Designing a minibinder against a Peptidase C39 domain

The binder covers a patch formed by two helical stretches of the target and the loops beside them. The patch is mixed: small and greasy side chains lie close to aromatic rings, polar groups and acidic residues. A binder therefore has to bury some of its surface and also satisfy charge and hydrogen bonding. The target is a Peptidase C39 domain-containing protein from the bacterium Dielma fastidiosa, and the binder is a minibinder of 63 residues.

Target sequence: MEKQDCAVKILYALQEKMAIDLSAAINYCDSLIDEHGLSIYDLCAGLALSHVDARAYHTWRIPDTYFIAFVGSRWLGHFMLAKRQGRKIWVYDPLKGEALLSLFHFFMIWHKTLILLYVN
Starting binder sequence: RRRVRRVTNRPRSPARREKFLAFLRRFVAAKRAEARAAGEGGEIDYEVTDNDDGSVTVDIYRN

In silico complex, binder last:
């Protein structure tokens, strides 16, 4: 149950951190979430409804902006909201809360897939 | 007419595709109702495109 609503919790956190209205994205994700959670495509589609151009990349490069990271195993993975802070990365994990991770630790858990966000 | 939203998804199944499209139809209906209540003219329309790579795009327009 908690894993199924990770995307919605990420959207609430992002809405607060970036001071933007993500109500359409949240409503969309709430309506589509099921026992298997949401795909990256579902999340990006929801963000588009809220005027956020979200693009998923497979990359080793970490941006200076807020981004959404996919972490954990491929079948049991989930989303985290993240932002680099110098040599560390602040993360919000809907399951565990906020943390400040070393780059090494982050790279050990991260699938090298992130969603870049462009607010229109 | 002017495009105001472009939404693309890659549903895992036909059932997920229908859930996506059903939501978009309700979203557009709500936007039409908001426009009518605000006394705004113009039409709100949408188009669905099934792309060759299996994704589906919904473009929403305002006249």
């Amino acid at each position: 149950m908690e894993k199924q609503d990770c995307a919605v919790k990420i959207l609430y956190a992002l809405q607060e951190k970036m001071a933007i209205d993500l109500s359409a994205a949240i409503n969309y994700c709430d309506s589509l979430i099921d026992e298997h959670g949401l795909s990256i495509y579902d999340l990006c589609a929801g963000l588009a409804l809220s005027h956020v151009d979200a693009r998923a990349y497979h990359t080793w490069r970490i941006p200076d902006t807020y981004f959404i990271a996919f972490v954990g195993s491929r079948w049991l993975g989930h989303f985290m909201l993240a932002k680099r802070q110098g040599r560390k990365i602040w993360v919000y994990d809907p399951l565990k809360g906020e943390a400040l991770l070393s780059l090494f630790h982050f790279f050990m858990i991260w699938h090298k897939t992130l969603i870049l966000l462009y607010v229109n | 007419r002017r495009r105001v939203r472009r939404v693309t998804n890659r549903p895992r199944s036909p059932a997920r595709r229908e859930k996506f499209l059903a939501f978009l139809r309700r979203f557009v209906a709500a936007k039409r109702a908001e426009a009518r209540a605000a006394g705004e003219g113009g039409e709100i329309d949408y188009e669905v495109t099934d792309n060759d790579d299996g994704s589906v795009t919904v473009d929403i327009y305002r006249n």

On the target, the helical part of the patch includes N27, Y28, S31 and L32, then Y41, D42, A45, A48 and L49. The loops add D34, H36 and H51, among others. The binder meets this surface with its first strand, the loop after it, and its first helix. Every verdict on binding below comes from a computed prediction of the interface, and the structures are models too; nothing here is measured. Each trial swaps one or two binder residues in the parent sequence, which is the best design so far.

1. Problem: If we swap in the R10K and L24M variant, is the binder predicted to hold onto the target any differently? Solution: Yes, it is predicted to hold on better, so both swaps are carried into the parent sequence. Position 10 is in the binder's loop, where R10 lies against the target's Y41, and K10 does the same. Position 24 is on the first helix. There L24 only grazes the target's L49, while M24 rests firmly against it. Elsewhere, the binder's V7 loses its contact with A48. The longer, flexible methionine probably reaches the greasy L49 more fully, but the swaps came together, so neither can take the credit alone.

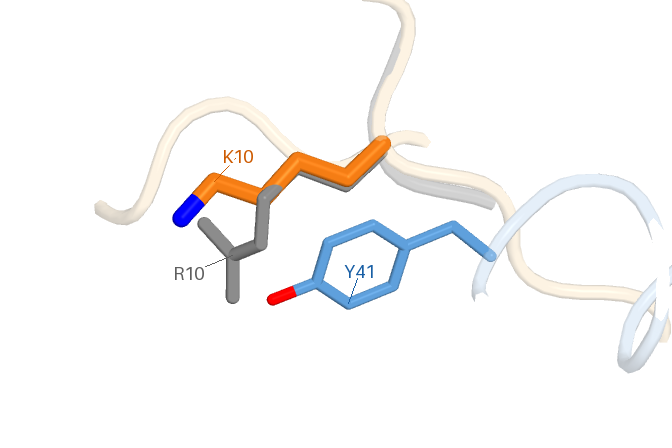
Close-up of R10K, with the old side chain in gray, the new one in orange and the target's Y41 in blue. Throughout, dashed lines are the polar contacts of just the one model drawn; only those that persist from model to model count as bonds in the text.

2. Problem: Label the R5L and K10R variant as gain, loss or neutral with respect to predicted binding. Solution: Neutral; the model ranks it about level, and the parent sequence stays. Position 5 is on the binder's first strand. R5 hydrogen-bonds to the backbone of L49 and to H51, and also lies against both residues. L5 keeps only the contact with L49. In the loop, R10 covers Y41 just as K10 did. Leucine's greasy surface may make up for the lost hydrogen bonds, though with two swaps at once that is only a suggestion.

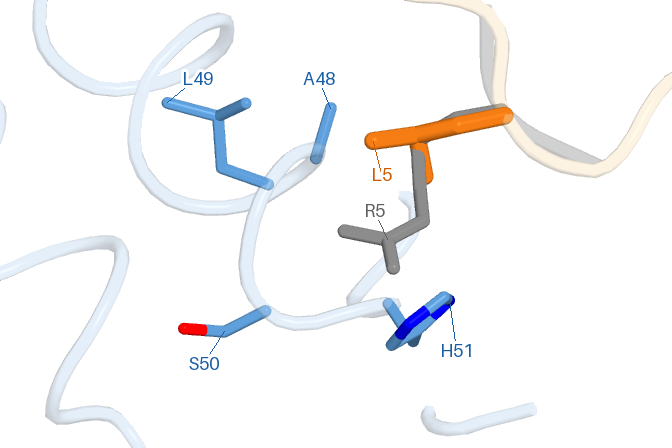
Close-up of R5L, with the target's A48, L49, S50 and H51.

3. Problem: Tell me whether R12Q and R16E together affect how the binder is predicted to bind the target. Solution: They seem to: predicted binding weakens greatly, and the parent sequence stays. In the parent, R12 in the loop forms a salt bridge with the target's D34 and hydrogen-bonds to the backbone of G37. R16, at the start of the helix region that faces the target, bridges both D34 and D42 and hydrogen-bonds to the backbone of L32. With both residues changed, the model no longer places the binder reliably, so there are no new contacts to read. Q12 has no charge and E16 has the same charge as the target's aspartates, so repulsion is a likely factor. The trial cannot divide the damage between the two.

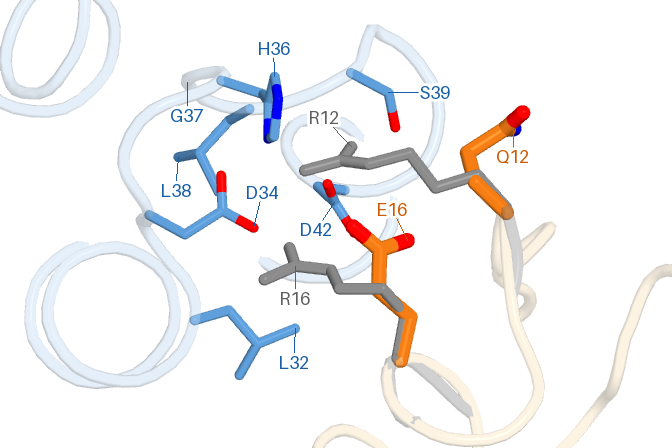
Close-up of R16E and R12Q laid onto the earlier design's pose, with the target's L32, D34, H36, G37, L38, S39 and D42.

4. Problem: Claim: the R6M and F23W variant is predicted to be a better binder than the parent sequence. Agree or disagree? Solution: Disagree; it is predicted to bind far worse, and the parent sequence stays. On the first strand, R6 only brushes A48, whereas M6 settles against Y28 and L49. On the first helix, F23 nestles among N27, Y28, S31, L32 and L49. W23 leaves all of them and sits against A45 and A48 instead. The whole binder takes up a different pose. Tryptophan's bulk may not fit where phenylalanine did, but M6 could equally have helped to shift the binder.

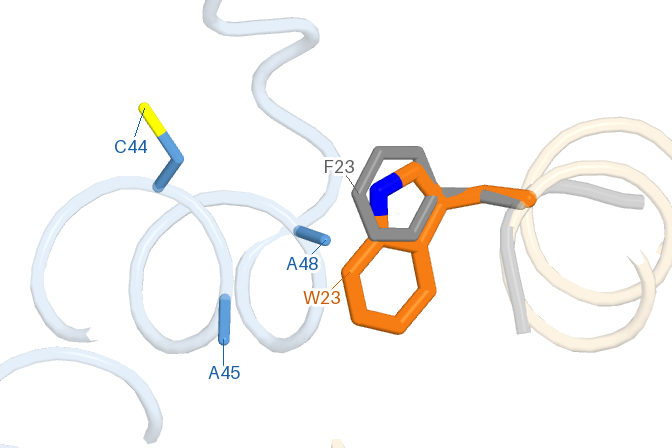
Close-up of F23W, with the old binder laid onto the new pose and the target's C44, A45 and A48.

5. Problem: What is predicted to happen to affinity for the target when R5K is introduced into the binder? Solution: Affinity is predicted to fall, by a plain margin, and the parent sequence stays. On the first strand, K5 keeps the contact with L49 and the hydrogen bond to H51. It loses R5's hydrogen bond to the backbone of L49 and its packing against H51. Those losses do not fully explain the result, because L5 in trial 2 gave up the same contacts and more, yet ranked level. Perhaps lysine falls between two stools, with fewer polar contacts than arginine and less greasy surface than leucine.

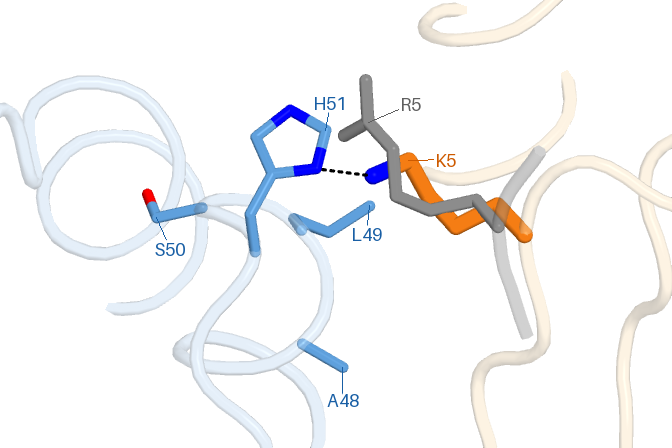
Close-up of R5K, with the target's A48, L49, S50 and H51.

6. Problem: If we swap in the R12K variant, is the binder predicted to hold onto the target any differently? Solution: Yes, it is predicted to lose some hold, and the parent sequence stays. In the binder's loop, R12 has a salt bridge to D34 and a hydrogen bond to the backbone of G37. K12 makes neither and has only a faint contact with S39. Nearby, R16 also loses its hydrogen bond to the backbone of L32. Lysine has the same positive charge, so charge alone does not seem to be enough here; arginine's larger, multi-pronged head group probably matters.

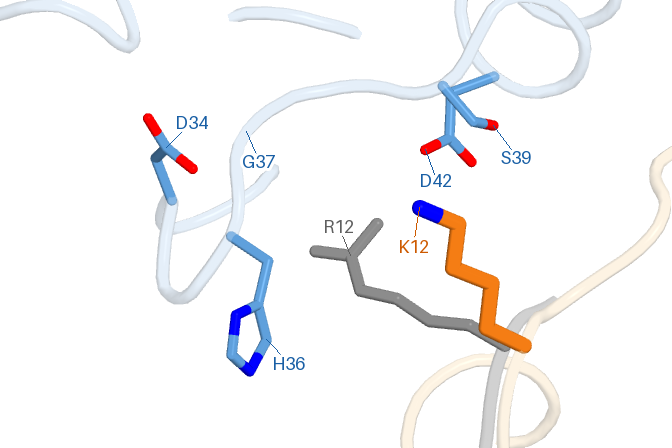
Close-up of R12K, with the target's D34, H36, G37, S39 and D42.

7. Problem: Label the F27Q variant as gain, loss or neutral with respect to predicted binding. Solution: Loss, and a large one in the model, so the parent sequence stays. Position 27 is on the first helix, where F27 lies against the target's L49. Q27 finds no lasting contact with the target. Two neighbors slip as well: N9 loses its contact with Y41, and F23 loses its contact with S31. The likely reason is polarity, since glutamine is a poor substitute for an aromatic ring beside a greasy leucine.

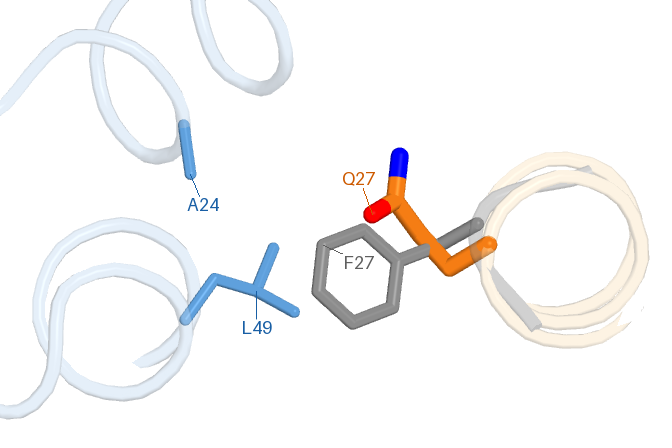
Close-up of F27Q, with the target's A24 and L49.

8. Problem: Tell me whether K10V and R16H together affect how the binder is predicted to bind the target. Solution: They seem to: predicted binding weakens greatly, and the parent sequence stays. In the loop, V10 still touches Y41, as K10 did. On the helix, H16 keeps only a hydrogen bond to D42, so R16's salt bridges to D34 and D42 and its hydrogen bond to the backbone of L32 are gone. On the strand, R5 also loses its hydrogen bond to the backbone of L49 and its packing there. Histidine is smaller than arginine and often uncharged, which may be why it replaces so little, but V10 cannot be cleared of blame.

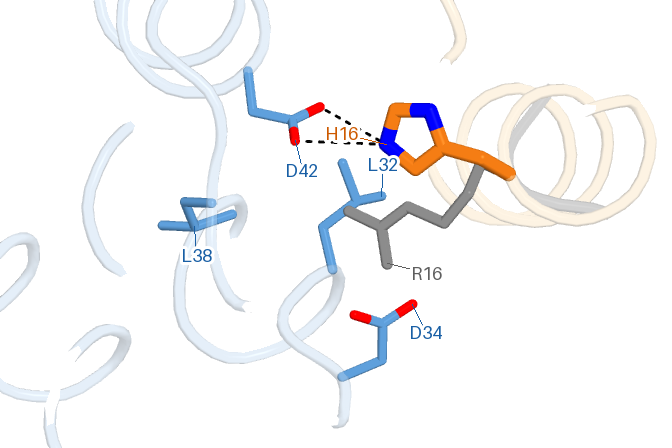
Close-up of R16H, with the target's L32, D34, L38 and D42.

9. Problem: Claim: the N9L variant is predicted to be a better binder than the parent sequence. Agree or disagree? Solution: Disagree; it is predicted to bind far worse, and the parent sequence stays. On the first strand, N9 hydrogen-bonds to the target's Y28 and D42 while lying against Y41 and A45. L9 still rests on Y41 and now on D42, but both hydrogen bonds are gone, along with the contact to A45. Leucine cannot hydrogen-bond through its side chain, so it probably leaves polar groups on the target without a partner.

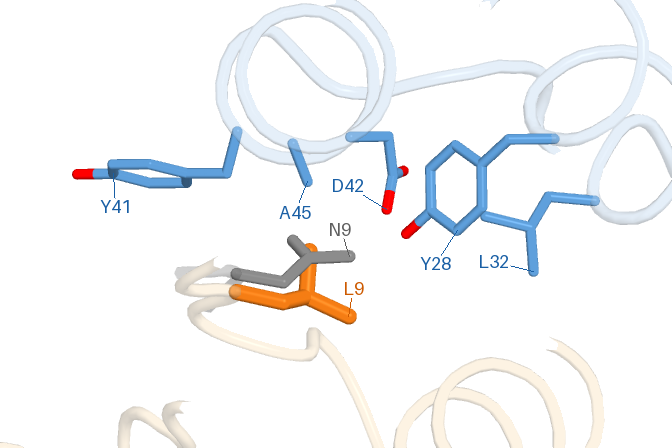
Close-up of N9L, with the target's Y28, L32, Y41, D42 and A45.

10. Problem: What is predicted to happen to affinity for the target when F23Y is introduced into the binder? Solution: Affinity is predicted to rise, and Y23 is carried into the parent sequence. On the first helix, Y23 keeps every neighbor that F23 had: N27, Y28, S31, L32 and L49. It also adds a hydrogen bond to N27 and another to the backbone of Y28. Tyrosine is in effect phenylalanine with a hydroxyl group, so the gain plausibly comes from adding polar contacts without giving up the aromatic packing.

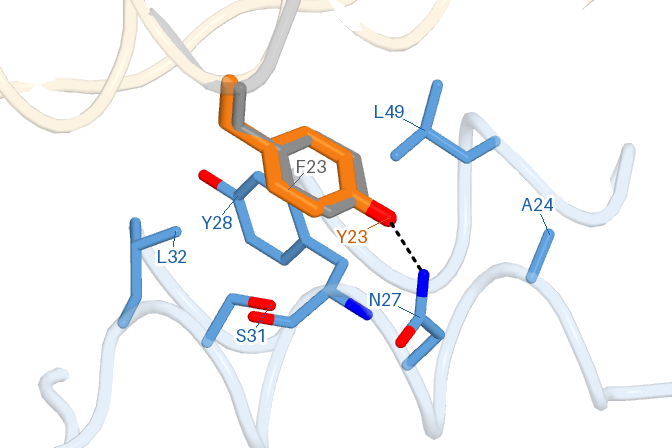
Close-up of F23Y, with the target's A24, N27, Y28, S31, L32 and L49.

11. Problem: If we swap in the R16K and Y23D variant, is the binder predicted to hold onto the target any differently? Solution: Yes, it is predicted to lose most of its hold, and the parent sequence stays. Both positions are on the first helix. The parent has R16 bridging D34 and D42, and Y23 packed among N27, Y28, S31, L32 and L49 with its two hydrogen bonds. In the variant the model cannot settle on a placement, so the new contacts are unknown. D23 replaces a large aromatic ring with a small charged group, which probably suits this partly greasy pocket badly. How much K16 adds to the loss cannot be told.

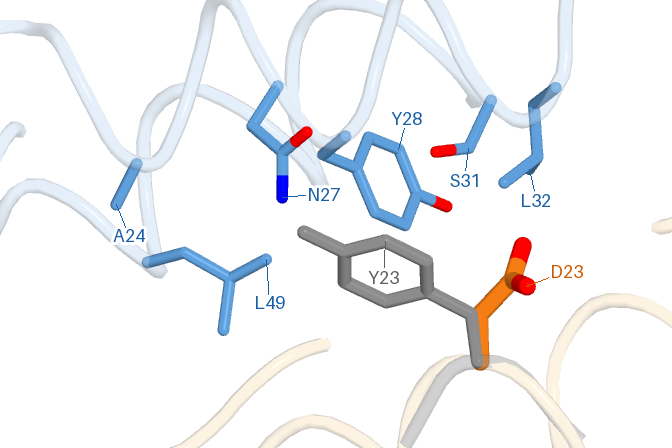
Close-up of Y23D laid onto the earlier design's pose, with the target's A24, N27, Y28, S31, L32 and L49.

12. Problem: Label the R16L variant as gain, loss or neutral with respect to predicted binding. Solution: Loss, again a large one in the model, and the parent sequence stays. This swap tests position 16 of the helix by itself. L16 rests against the target's H36, but it has none of R16's salt bridges to D34 and D42, nor the hydrogen bond to the backbone of L32. Y23 also loses its contact with N27. A greasy side chain cannot pair with two aspartates, which is the likeliest reason for the drop.

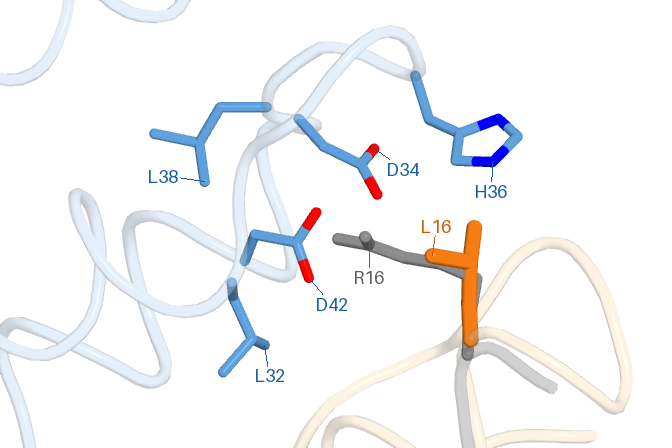
Close-up of R16L, with the target's L32, D34, H36, L38 and D42.

13. Problem: Tell me whether R16S affects how the binder is predicted to bind the target. Solution: It seems to: predicted binding weakens greatly, and the parent sequence stays. S16 is polar, as R16 is, but it makes no lasting contact with the target, so the links to D34, D42 and the backbone of L32 all disappear. Serine is short and uncharged, and probably can neither reach the aspartates nor balance them.

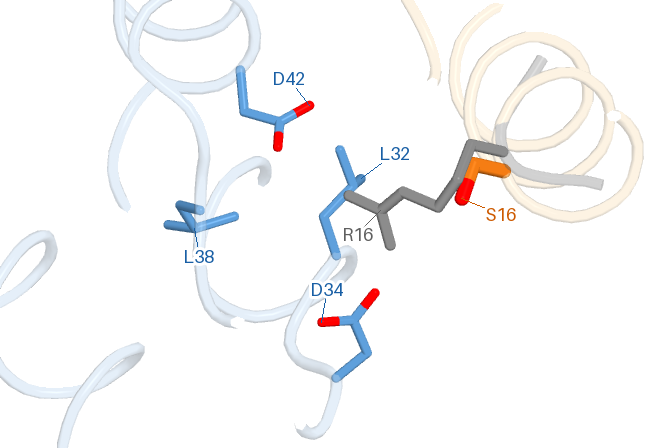
Close-up of R16S, with the target's L32, D34, L38 and D42.

14. Problem: Claim: the V7E and Y23L variant is predicted to be a better binder than the parent sequence. Agree or disagree? Solution: Disagree; it is predicted to bind far worse, and the parent sequence stays. On the strand, V7 sits against the target's A45 and L49. On the helix, Y23 has its broad packing and two hydrogen bonds. With both changed, the model gives no dependable pose, so the new contacts cannot be read. E7 puts a charge where the parent has a greasy contact, and that may well hurt, but the share due to L23 stays open.

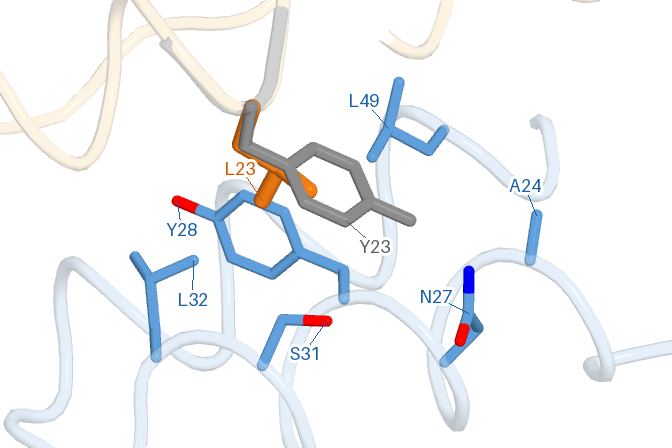
Close-up of Y23L laid onto the earlier design's pose, with the target's A24, N27, Y28, S31, L32 and L49.

15. Problem: What is predicted to happen to affinity for the target when R5I is introduced into the binder? Solution: Affinity is predicted to hold about steady, and the parent sequence stays. On the first strand, I5 keeps only the contact with H51. R5's hydrogen bonds to H51 and to the backbone of L49 are lost, as is its packing against L49. The contacts alone would suggest a drop, so they do not explain the level result; isoleucine's greasy character may compensate.

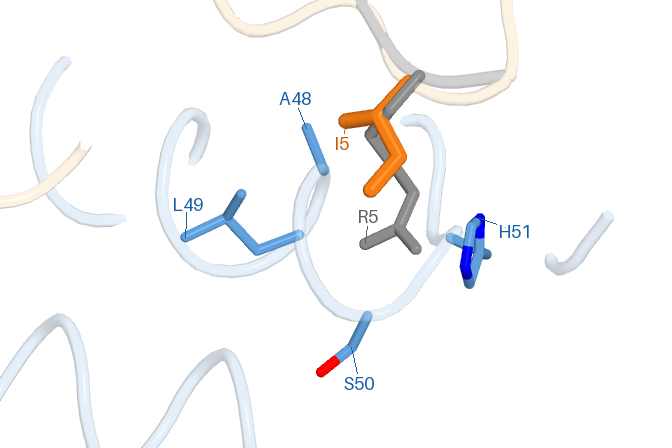
Close-up of R5I, with the target's A48, L49, S50 and H51.

16. Problem: If we swap in the N9V variant, is the binder predicted to hold onto the target any differently? Solution: Yes, it is predicted to hold on far less well, and the parent sequence stays. On the strand, V9 still comes near Y28, Y41, D42 and A45, but each contact is faint. N9's hydrogen bonds to Y28 and D42 are gone. As with L9 in trial 9, a nonpolar side chain probably cannot meet the polar demands of this spot.

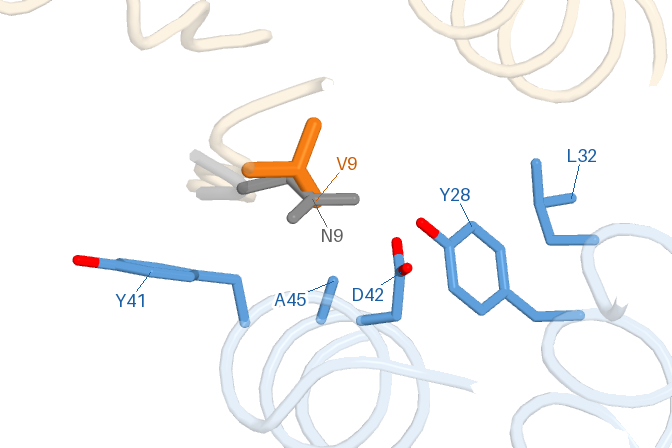
Close-up of N9V, with the target's Y28, L32, Y41, D42 and A45.

17. Problem: Label the R5L variant as gain, loss or neutral with respect to predicted binding. Solution: Neutral in the model, and the parent sequence stays. This is the strand swap from trial 2, now alone and with Y23 in place. L5 again keeps the contact with L49 and gives up the contacts with H51 and the hydrogen bond to the backbone of L49. Its greasy packing probably offsets what is lost.

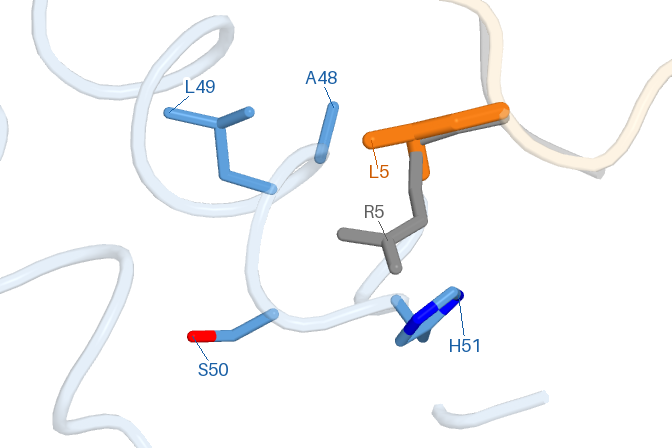
Close-up of R5L, with the target's A48, L49, S50 and H51.

18. Problem: Tell me whether Y23N affects how the binder is predicted to bind the target. Solution: It seems to: predicted binding weakens greatly, and the parent sequence stays. On the helix, N23 stays against Y28 and gains a hydrogen bond to S31, and the binder's K19 adds one to the backbone of S31. In exchange, Y23's contacts with N27, L32 and L49 are lost, as is its hydrogen bond to the backbone of Y28. Asparagine is polar but small and has no ring, so it probably cannot fill the space that tyrosine does.

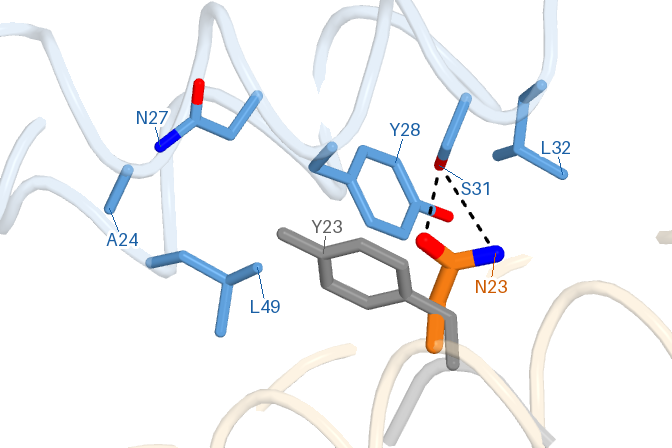
Close-up of Y23N, with the target's A24, N27, Y28, S31, L32 and L49.

19. Problem: Claim: the V4S and T8L variant is predicted to be a better binder than the parent sequence. Agree or disagree? Solution: Disagree; it is predicted to bind far worse, and the parent sequence stays. Both residues are on the first strand and have only light contact with the target, V4 with H51 and T8 with Y41 and A45. The variant has no pose the model can trust. Such slight contacts do not explain so large a drop, and the trial cannot say which swap matters more.

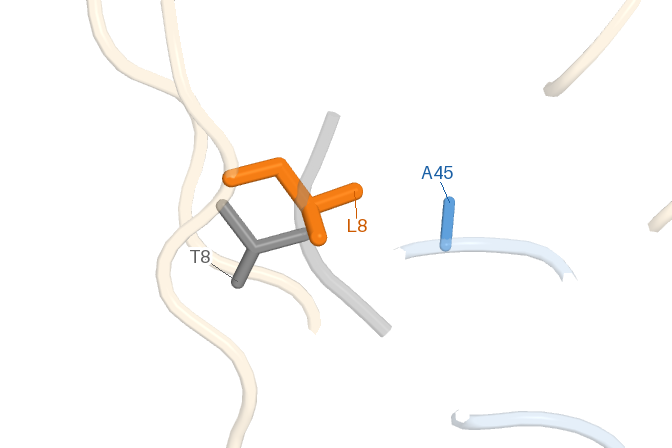
Close-up of T8L laid onto the earlier design's pose, with the target's A45.

The best design overall is the parent sequence that came out of trial 10. It differs from the starting binder by R10K, L24M and F23Y, and it is predicted to bind far better than that starting point.

Final binder sequence: RRRVRRVTNKPRSPARREKFLAYMRRFVAAKRAEARAAGEGGEIDYEVTDNDDGSVTVDIYRN

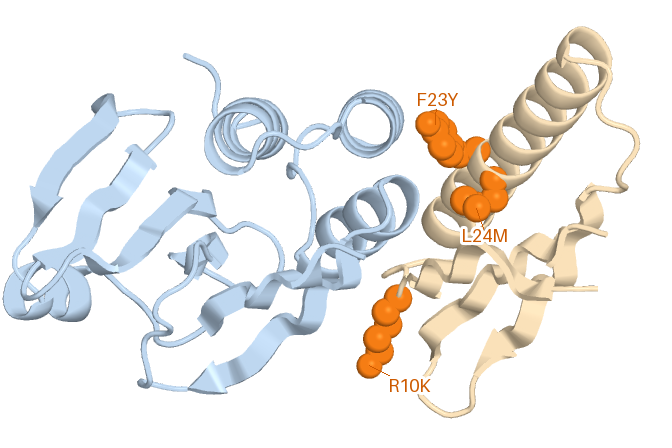
The whole final complex, with the target in pale blue, the binder in pale orange, and the side chains that differ from the start shown as orange spheres.

What does this target want from a binder? The predictions favor a positive anchor facing D34 and D42, and arginine at position 16 fills that role. Leucine and serine each fail badly there on their own, and glutamate, histidine and lysine all appear in variants that fail, though always beside a second swap. Arginine is also favored at position 12, where even lysine ranks worse.

Position 23 calls for an aromatic ring with a polar tip. Tyrosine ranks above phenylalanine, and asparagine alone does far worse. Tryptophan, aspartate and leucine also appear in failing variants, but only in pairs. Position 27 favors phenylalanine against L49 over polar glutamine. Position 9 favors asparagine, which can hydrogen-bond to Y28 and D42; greasy leucine and valine both do badly.

Position 5 is more forgiving. Arginine, leucine and isoleucine rank about level, while lysine ranks worse. Methionine at position 24 looks helpful against L49, and lysine or arginine at position 10 can cover Y41, but neither position was tested alone. Keeping valine at position 7 also looks sensible, with the same caution.

The main things to avoid, then, are losing the positive charge near the aspartates, putting purely greasy side chains at position 9, and trading the aromatic rings of the helix for small or polar groups. A negative charge at position 16 looks risky too, though it was only tried together with another swap.